# A Minibinder Against a Cupriavidus Surface Protein

The target is an RT0821/Lpp0805 family surface protein from Cupriavidus, possibly a single domain of it: MTSRNLLTALALCATLSGVTTPVDAYFEHPLSGTVIGSMNKTEKDELLRAVNGVLDDGADRTAVPWSYPATGSRTEIKGKLTPIKSTTDQGQSCRQLNIRLQRAQKSGNWTGWFCKQSDGRWLSRKVPN

The starting design is a 63-residue minibinder: DKVVTMMRYILVLAADENGILYPKPVLAKVKITEKEDYYVVELEYEANAIQFNERFQVPKPPQ

Predicted complex (target, then binder):
């Protein structure tokens, strides 16, 4: 089923790409154009550390500023990490988090639920809301 | 401005339960707005139970 769904989805994508614009050539690597896609391992690790800190200790509806300084040719990253809601689901503490990032002319806005596991890690999953 | 909206598969780096990264194709809504010297690209997709909204600019090709 999963493999067939991927093939079916590719065929659908090909059908829709028949109505393409002159900009299609610029999207050979669409993820590299995003804030996340531009980040290296160190930058992602620092963001993840901040996310875990906010999930552990941040107050709901309170934006926590975060940034990573410019280094060499790499531009600064600025962001805000905002817990939105907190609930218990399937016996786990779960929090909805919004992450907003900006780097040069790139921006991203992520929203998702994270639930604390028995070992203390926060993992993303769907939570009924 | 000239605006085009399309659905495209993009490859994202998803994480499994253990944090191991793997490429995963996801269907994204792509909105492209043409400006004088660049295009504004907006992506909307879901991966790893997270809703992503991404925005960036692409310079126009030399013509």
């Amino acid at each position: 089923m999963t493999s067939r769904n991927l093939l079916t989805a590719l065929a659908l994508c090909a059908t829709l790409s028949g109505v393409t614009t002159p900009v299609d050539a610029y999207f050979e690597h669409p993820l590299s154009g995003t804030v996340i896609g531009s980040m290296n391992k160190t930058e992602k690790d620092e963001l993840l550390r901040a996310v875990n800190g906010v999930l552990d200790d941040g107050a709901d509806r309170t934006a926590v500023p975060w940034s990573y300084p410019a280094t060499g040719s790499r531009t600064e990253i600025k962001g805000k990490l905002t817990p939105i809601k907190s609930t218990t689901d399937q016996g786990q503490s779960c929090r909805q988090l919004n992450i907003r990032l900006q780097r040069a002319q790139k921006s991203g806005n992520w929203t998702g639920w994270f639930c604390k596991q028995s070992d203390g890690r926060w993992l993303s999953r769907k939570v009924p809301n | 401005d000239k605006v085009v909206t399309m659905m495209r598969y993009i490859l994202v780096l998803a994480a499994d339960e253990n944090g191991i990264l793997y490429p995963k194709p996801v269907l994204a809504k792509v909105k492209i707005t043409e400006k004088e010297d660049y295009y504004v690209v907006e992506l909307e997709y879901e991966a790893n139970a997270i809703q992503f909204n991404e925005r960036f600019q692409v310079p126009k090709p030399p013509q």

The site combines a strand with a neighbouring helical surface. The binder's fourth strand runs along the target's strand, with binder Q51, N53 and R55 making backbone hydrogen bonds to target T111, N109 and S107. Other binder side chains cover the target's hydrophobic V23, Y26, F27 and L31, while binder R8 and E46 form salt bridges with target D24 and K126.

All structures and outcomes here are computed predictions, and none has been tested by experiment.

## Trial 1: Y39→V/I50→T/N53→D

Three binder positions change together. Y39, in the third strand, rests on target V23. In the fourth, I50 lies against target G112, F114 and S124, and N53 pairs its backbone with target N109.

The variant is expected to be a much weaker binder, and the starting design remains the running best. No reliable bound arrangement emerges. Lost hydrophobic bulk at 39 and 50 is a plausible cause, but the mutations cannot be judged separately.

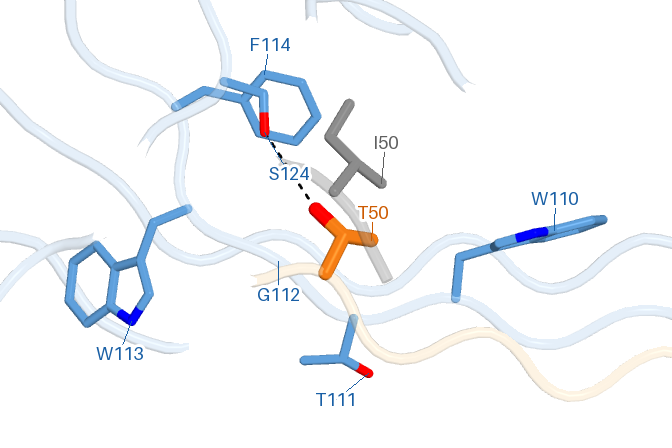
I50→T near target W110, G112, F114 and S124, with the old side chain gray, the new one orange and the target's residues blue. Only one of the repeated predictions is pictured each time, with dashes for its possible hydrogen bonds; the description keeps to bonds found in a majority of the models.

## Trial 2: E54→D

Binder E54, in the fourth strand, touches target T34 and hydrogen-bonds to target W110. The mutation shortens it by one methylene.

This design is expected to be a much stronger binder and becomes the running best. D54 keeps both interactions, the binder repositions, and its N53 now also leans on target N109. The shorter, less flexible side chain may hold its carboxylate in place while letting the strands fit together better.

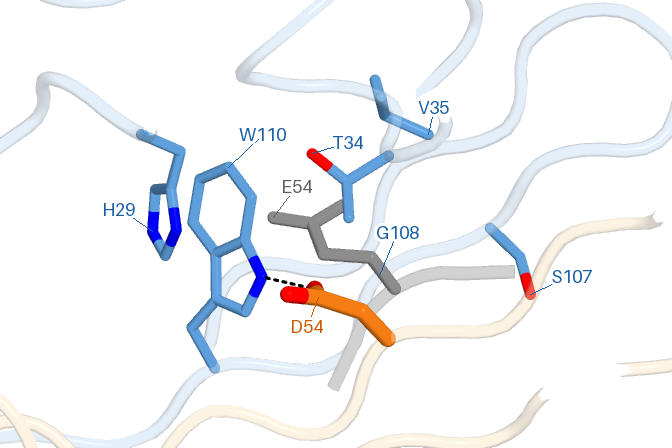
E54→D among target T34, S107, G108 and W110.

## Trial 3: L13→M/L21→F

Binder L13 and L21, in the first and second strands, have no consistent contact with the target.

With both replaced, the design is expected to be a stronger binder, so the pair is carried forward. M13 reaches target A11, and F21 and binder N48 meet target T8, although N53 loses its extra contact with target N109. Longer or broader hydrophobic side chains probably add buried surface, but neither mutation can take sole credit.

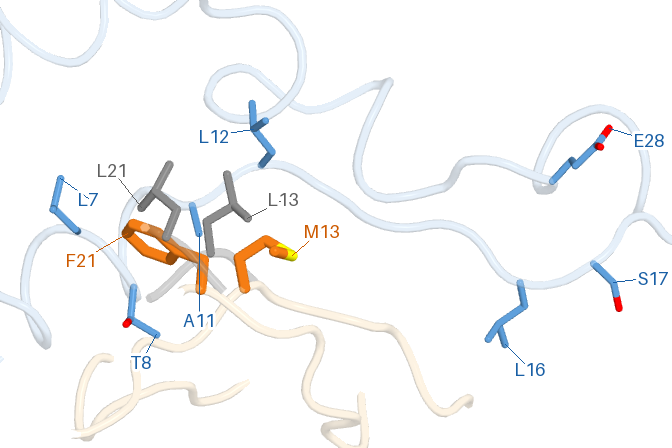
L13→M/L21→F near target T8, A11 and L12.

## Trial 4: A49→N

Binder A49 sits in the loop before the fourth strand, against target R125 and K126.

A weaker binder is expected, and the mutation is dropped. N49 keeps the same neighbours, but the binder moves, separating its N48 from target T8 and its F56 from target P30. In this background, the larger side chain may be accommodated at the expense of contacts elsewhere.

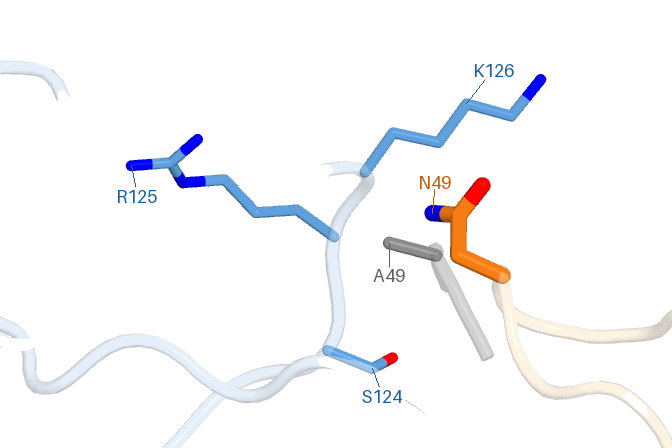
A49→N beside target S124, R125 and K126.

## Trial 5: M13→Q/I50→F

In the running best, binder M13 touches target A11, and I50 contacts target A9, F114 and S124.

The variant is expected to be a comparable binder and is not kept. Q13 meets target I36 and hydrogen-bonds to K44, while F50 spreads across target I99, W110, T111, G112 and F114. Binder Y45 loses target L31. An aromatic ring seems to fit at 50, though one mutation could be masking the other's effect.

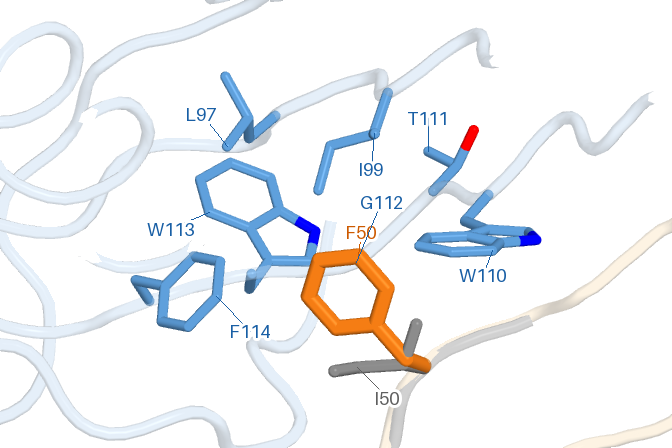
I50→F among target I99, W110, G112 and F114.

## Trial 6: Q57→R

Binder Q57, late in the fourth strand, lies against target Q105 and hydrogen-bonds to it.

Predicted binding is essentially unchanged, and the running best stands. R57 preserves both interactions, while binder N48 loses target T8. Arginine can apparently do glutamine's job here, with no evident gain from its charge.

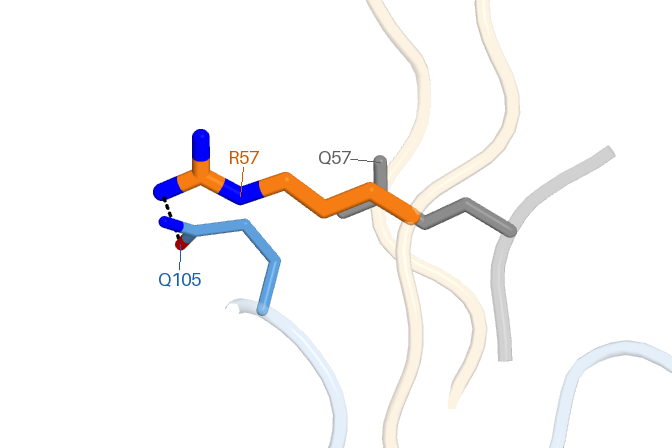
Q57→R next to target Q105.

## Trial 7: I20→E/N53→Y/Q57→R

Binder I20, in the second strand, makes no lasting target contact. N53 is backbone-paired with target N109, and Q57 hydrogen-bonds to target Q105.

The combination is expected to be neither a stronger nor a weaker binder, and is set aside. E20 finds no partner, Y53 keeps the pairing and adds contact with N109, and R57 holds Q105. The binder shifts, losing contacts with target T8, P30 and L31, which may offset the tyrosine's added surface.

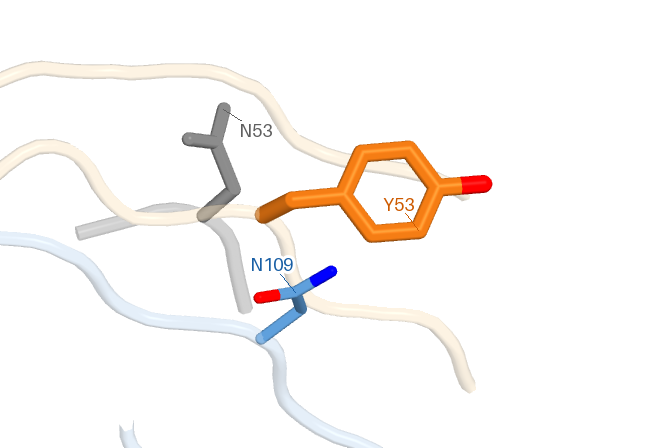
N53→Y next to target N109.

## Trial 8: Q57→E

This mutation puts a negative charge on binder residue 57, where glutamine hydrogen-bonds to target Q105.

The result is expected to be a binder of similar strength, leaving the running best in place. E57 still touches Q105 but loses the hydrogen bond, and contacts with target T8 and P30 lapse elsewhere. Since neutral, positive and negative side chains fare alike, neither charge nor that bond appears decisive.

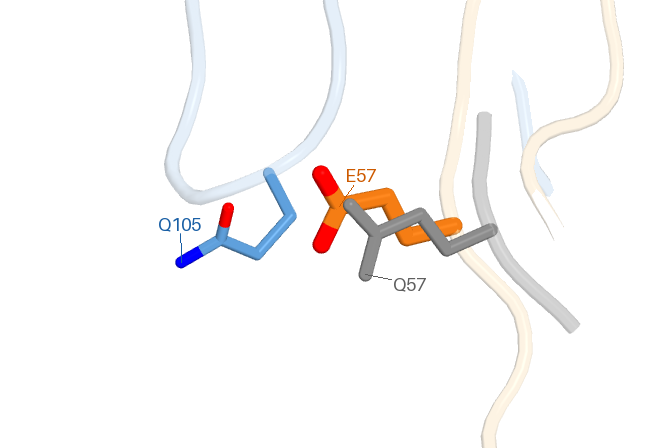
Q57→E next to target Q105.

## Trial 9: D54→T

Binder D54 contacts target T34 and hydrogen-bonds to target W110. Threonine is also small and polar, but is branched and uncharged.

The mutant is expected to be a far weaker binder and is discarded. It cannot be placed on the target with confidence. Glutamate and aspartate both bond to W110, so the position probably needs a carboxylate, for which a hydroxyl is a poor substitute.

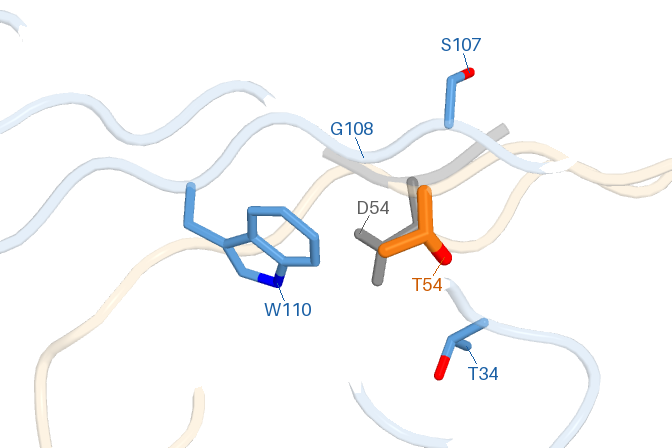
D54→T among target T34, S107, G108 and W110.

## Trial 10: L43→F/R55→E/P61→Q

Binder L43, in the third strand, touches target P30. R55 pairs its backbone with target S107, and P61, in the tail, rests on target Y26.

Together these mutations are expected to give a weaker binder, so none is retained. The binder resettles with F43 on target L31, E55 still paired with S107, and Q61 free of the target. Losing proline's contact with Y26 may contribute, as may the added bulk at 43 or the charge reversal at 55.

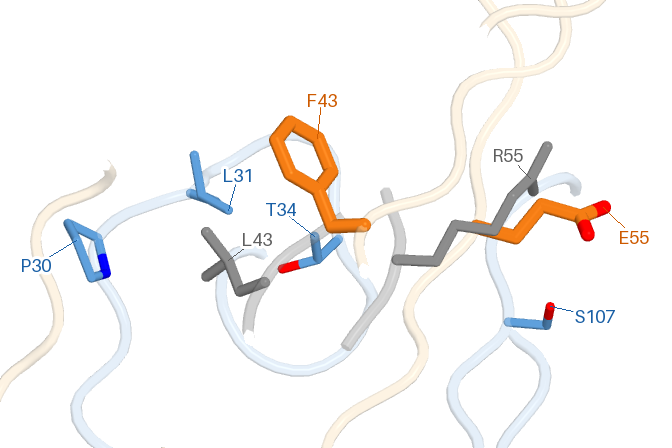
R55→E and L43→F with target P30, L31, T34 and S107.

## Trial 11: L11→R/F21→H/P62→E

Binder L11, in the first strand, touches target A14, and F21 touches target T8. P62, in the tail, has no regular partner.

An equally strong binder is expected, roughly speaking, and the running best is unchanged. R11 lies against target Y26 and forms a salt bridge with E28, while H21 and E62 stay unengaged. As the binder moves, it gains a contact with target F27 and gives up others with L31 and T8. The salt bridge may merely compensate for lost packing.

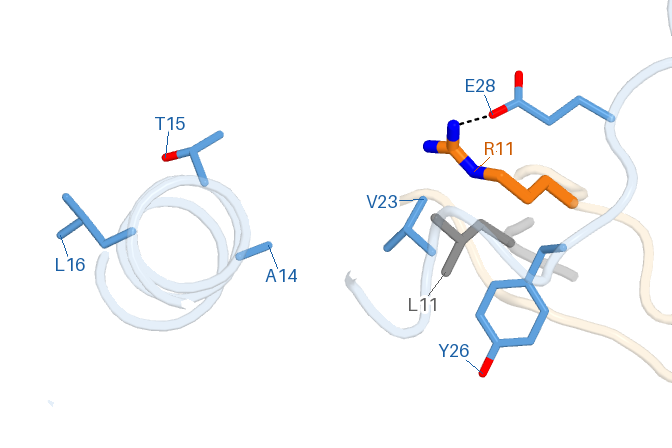
L11→R near target A14, Y26 and E28.

## Trial 12: A14→G/Q51→F/K60→E

Binder A14, in the first strand, grazes target T8. Q51 pairs its backbone with target T111, and K60, in the tail, only brushes target Y26.

This variant is expected to be a much weaker binder and goes no further. In a shifted arrangement, G14 loses contact, F51 keeps the pairing, and E60 gains a salt bridge with target K106. These contacts do not explain so large a drop. Glycine may destabilize the first strand, but that is conjecture.

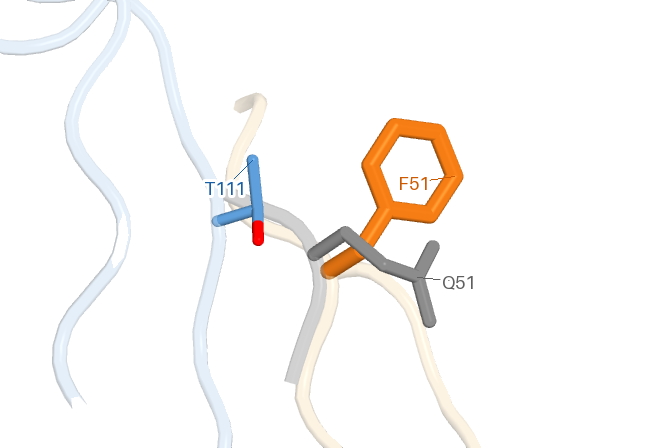
Q51→F next to target T111.

## Trial 13: I50→L

Binder I50, against target A9, F114 and S124, is replaced by its isomer.

A far weaker binder is expected, and isoleucine stays. L50 touches target G112, F114 and S124, but the binder is displaced, with Y45, N48 and A49 losing target L31, T8 and K126, respectively. Hydrophobicity alone seems insufficient: leucine's shape may sit poorly where isoleucine, and apparently phenylalanine's flat ring, can fit.

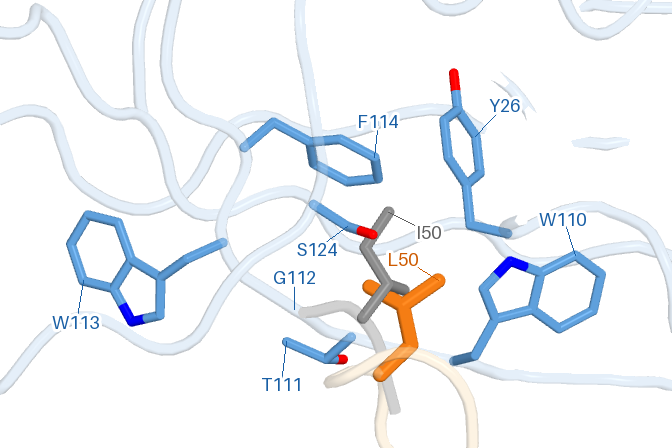
I50→L near target W110, G112, F114 and S124.

## Trial 14: V58→A

Binder V58, at the end of the fourth strand, rests on target Y26.

The trimmed design is expected to be about as strong a binder and is not adopted. A58 still reaches Y26, though contacts with target L31 and T8 disappear elsewhere. Valine's extra bulk appears to add little.

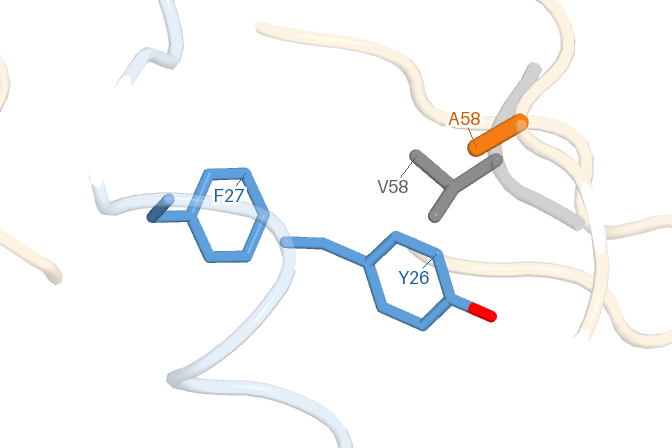
V58→A near target Y26 and F27.

## Trial 15: I10→L

Binder I10, in the first strand, contacts target L31.

No real change in binding strength is expected, so the running best holds. L10 makes the same contact. The substitution that proves costly at 50 is tolerated here, suggesting that this patch is less particular about shape.

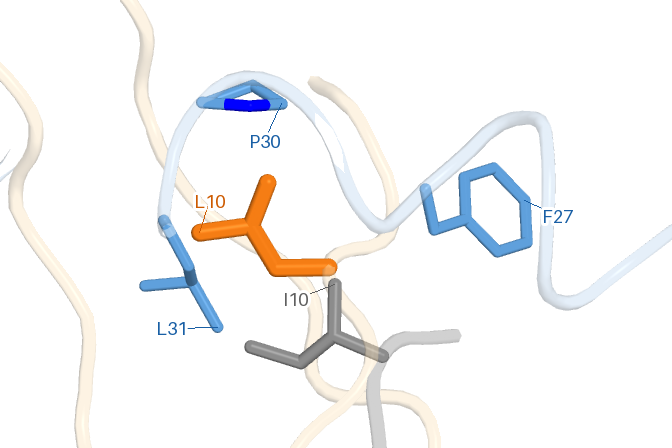
I10→L near target F27, P30 and L31.

## Trial 16: A49→N/N53→Y/Q57→R

Binder A49 lies against target R125 and K126, N53 pairs with target N109, and Q57 hydrogen-bonds to target Q105.

The combination is expected to be a stronger binder and becomes the running best. N49 keeps its neighbours, Y53 adds contact with N109, and R57 touches Q105 without the hydrogen bond. The binder repositions so that M13 meets target L31 and I36, and E17 makes a backbone hydrogen bond to target R121. Binder I10 and Y45 lose L31, and N48 loses T8.

A49→N alone is unfavorable, and the other two mutations are neutral alongside I20→E. The gain therefore probably depends on the combination and the new seating it allows.

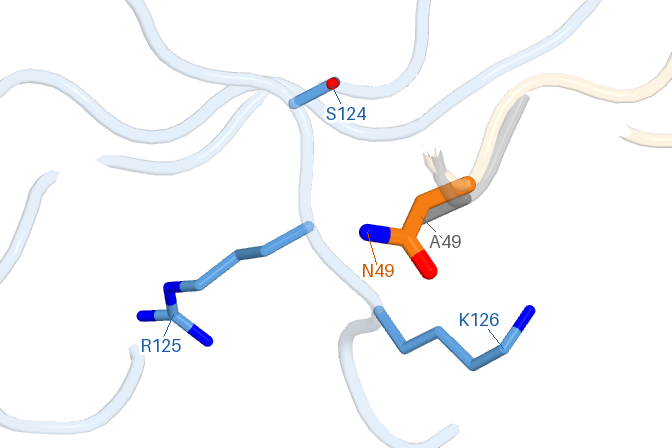
A49→N beside target S124, R125 and K126.

## What the target wants

The best design overall carries L13→M/L21→F/A49→N/N53→Y/E54→D/Q57→R: DKVVTMMRYILVMAADENGIFYPKPVLAKVKITEKEDYYVVELEYEANNIQFYDRFRVPKPPQ

Its interface is confidently predicted, and it is expected to be a much stronger binder than the starting design.

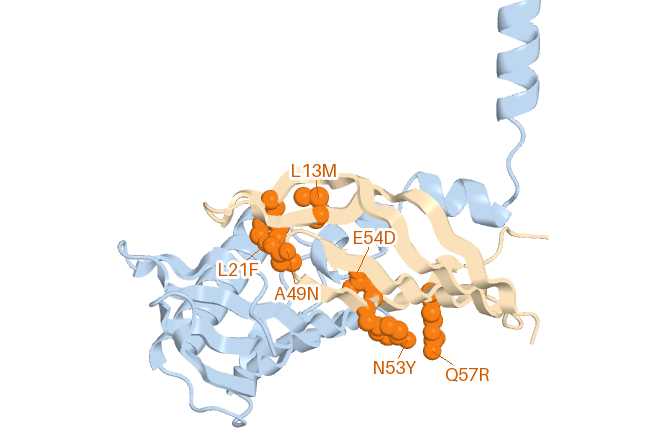
The final complex, with the target pale blue, the binder pale orange and the side chains that differ from the start as orange spheres.

The predictions favor a strand paired through binder positions 51, 53 and 55 with target T111, N109 and S107. The clearest side-chain preferences lie along it: aspartate at 54, bonded to target W110, and isoleucine at 50, against target F114 and S124. Binder F52 and F56 add aromatic contacts with target W110 and T34, respectively, although neither is varied.

The helical surface is met by hydrophobic side chains. In the final model, binder M13 covers target L31 and I36, F21 lies against target I36, K44 and L48, and V30, I32, V41 and L43 gather around target F27. The salt bridges from binder R8 to target D24 and from binder E46 to target K126 persist. Binder positions 10, 57 and 58 tolerate the substitutions tried.

The predictions argue against threonine at 54, leucine at 50, and asparagine at 49 without its accompanying mutations. They also caution against trusting an added salt bridge by itself, since the variants that gain one are expected to bind no better overall.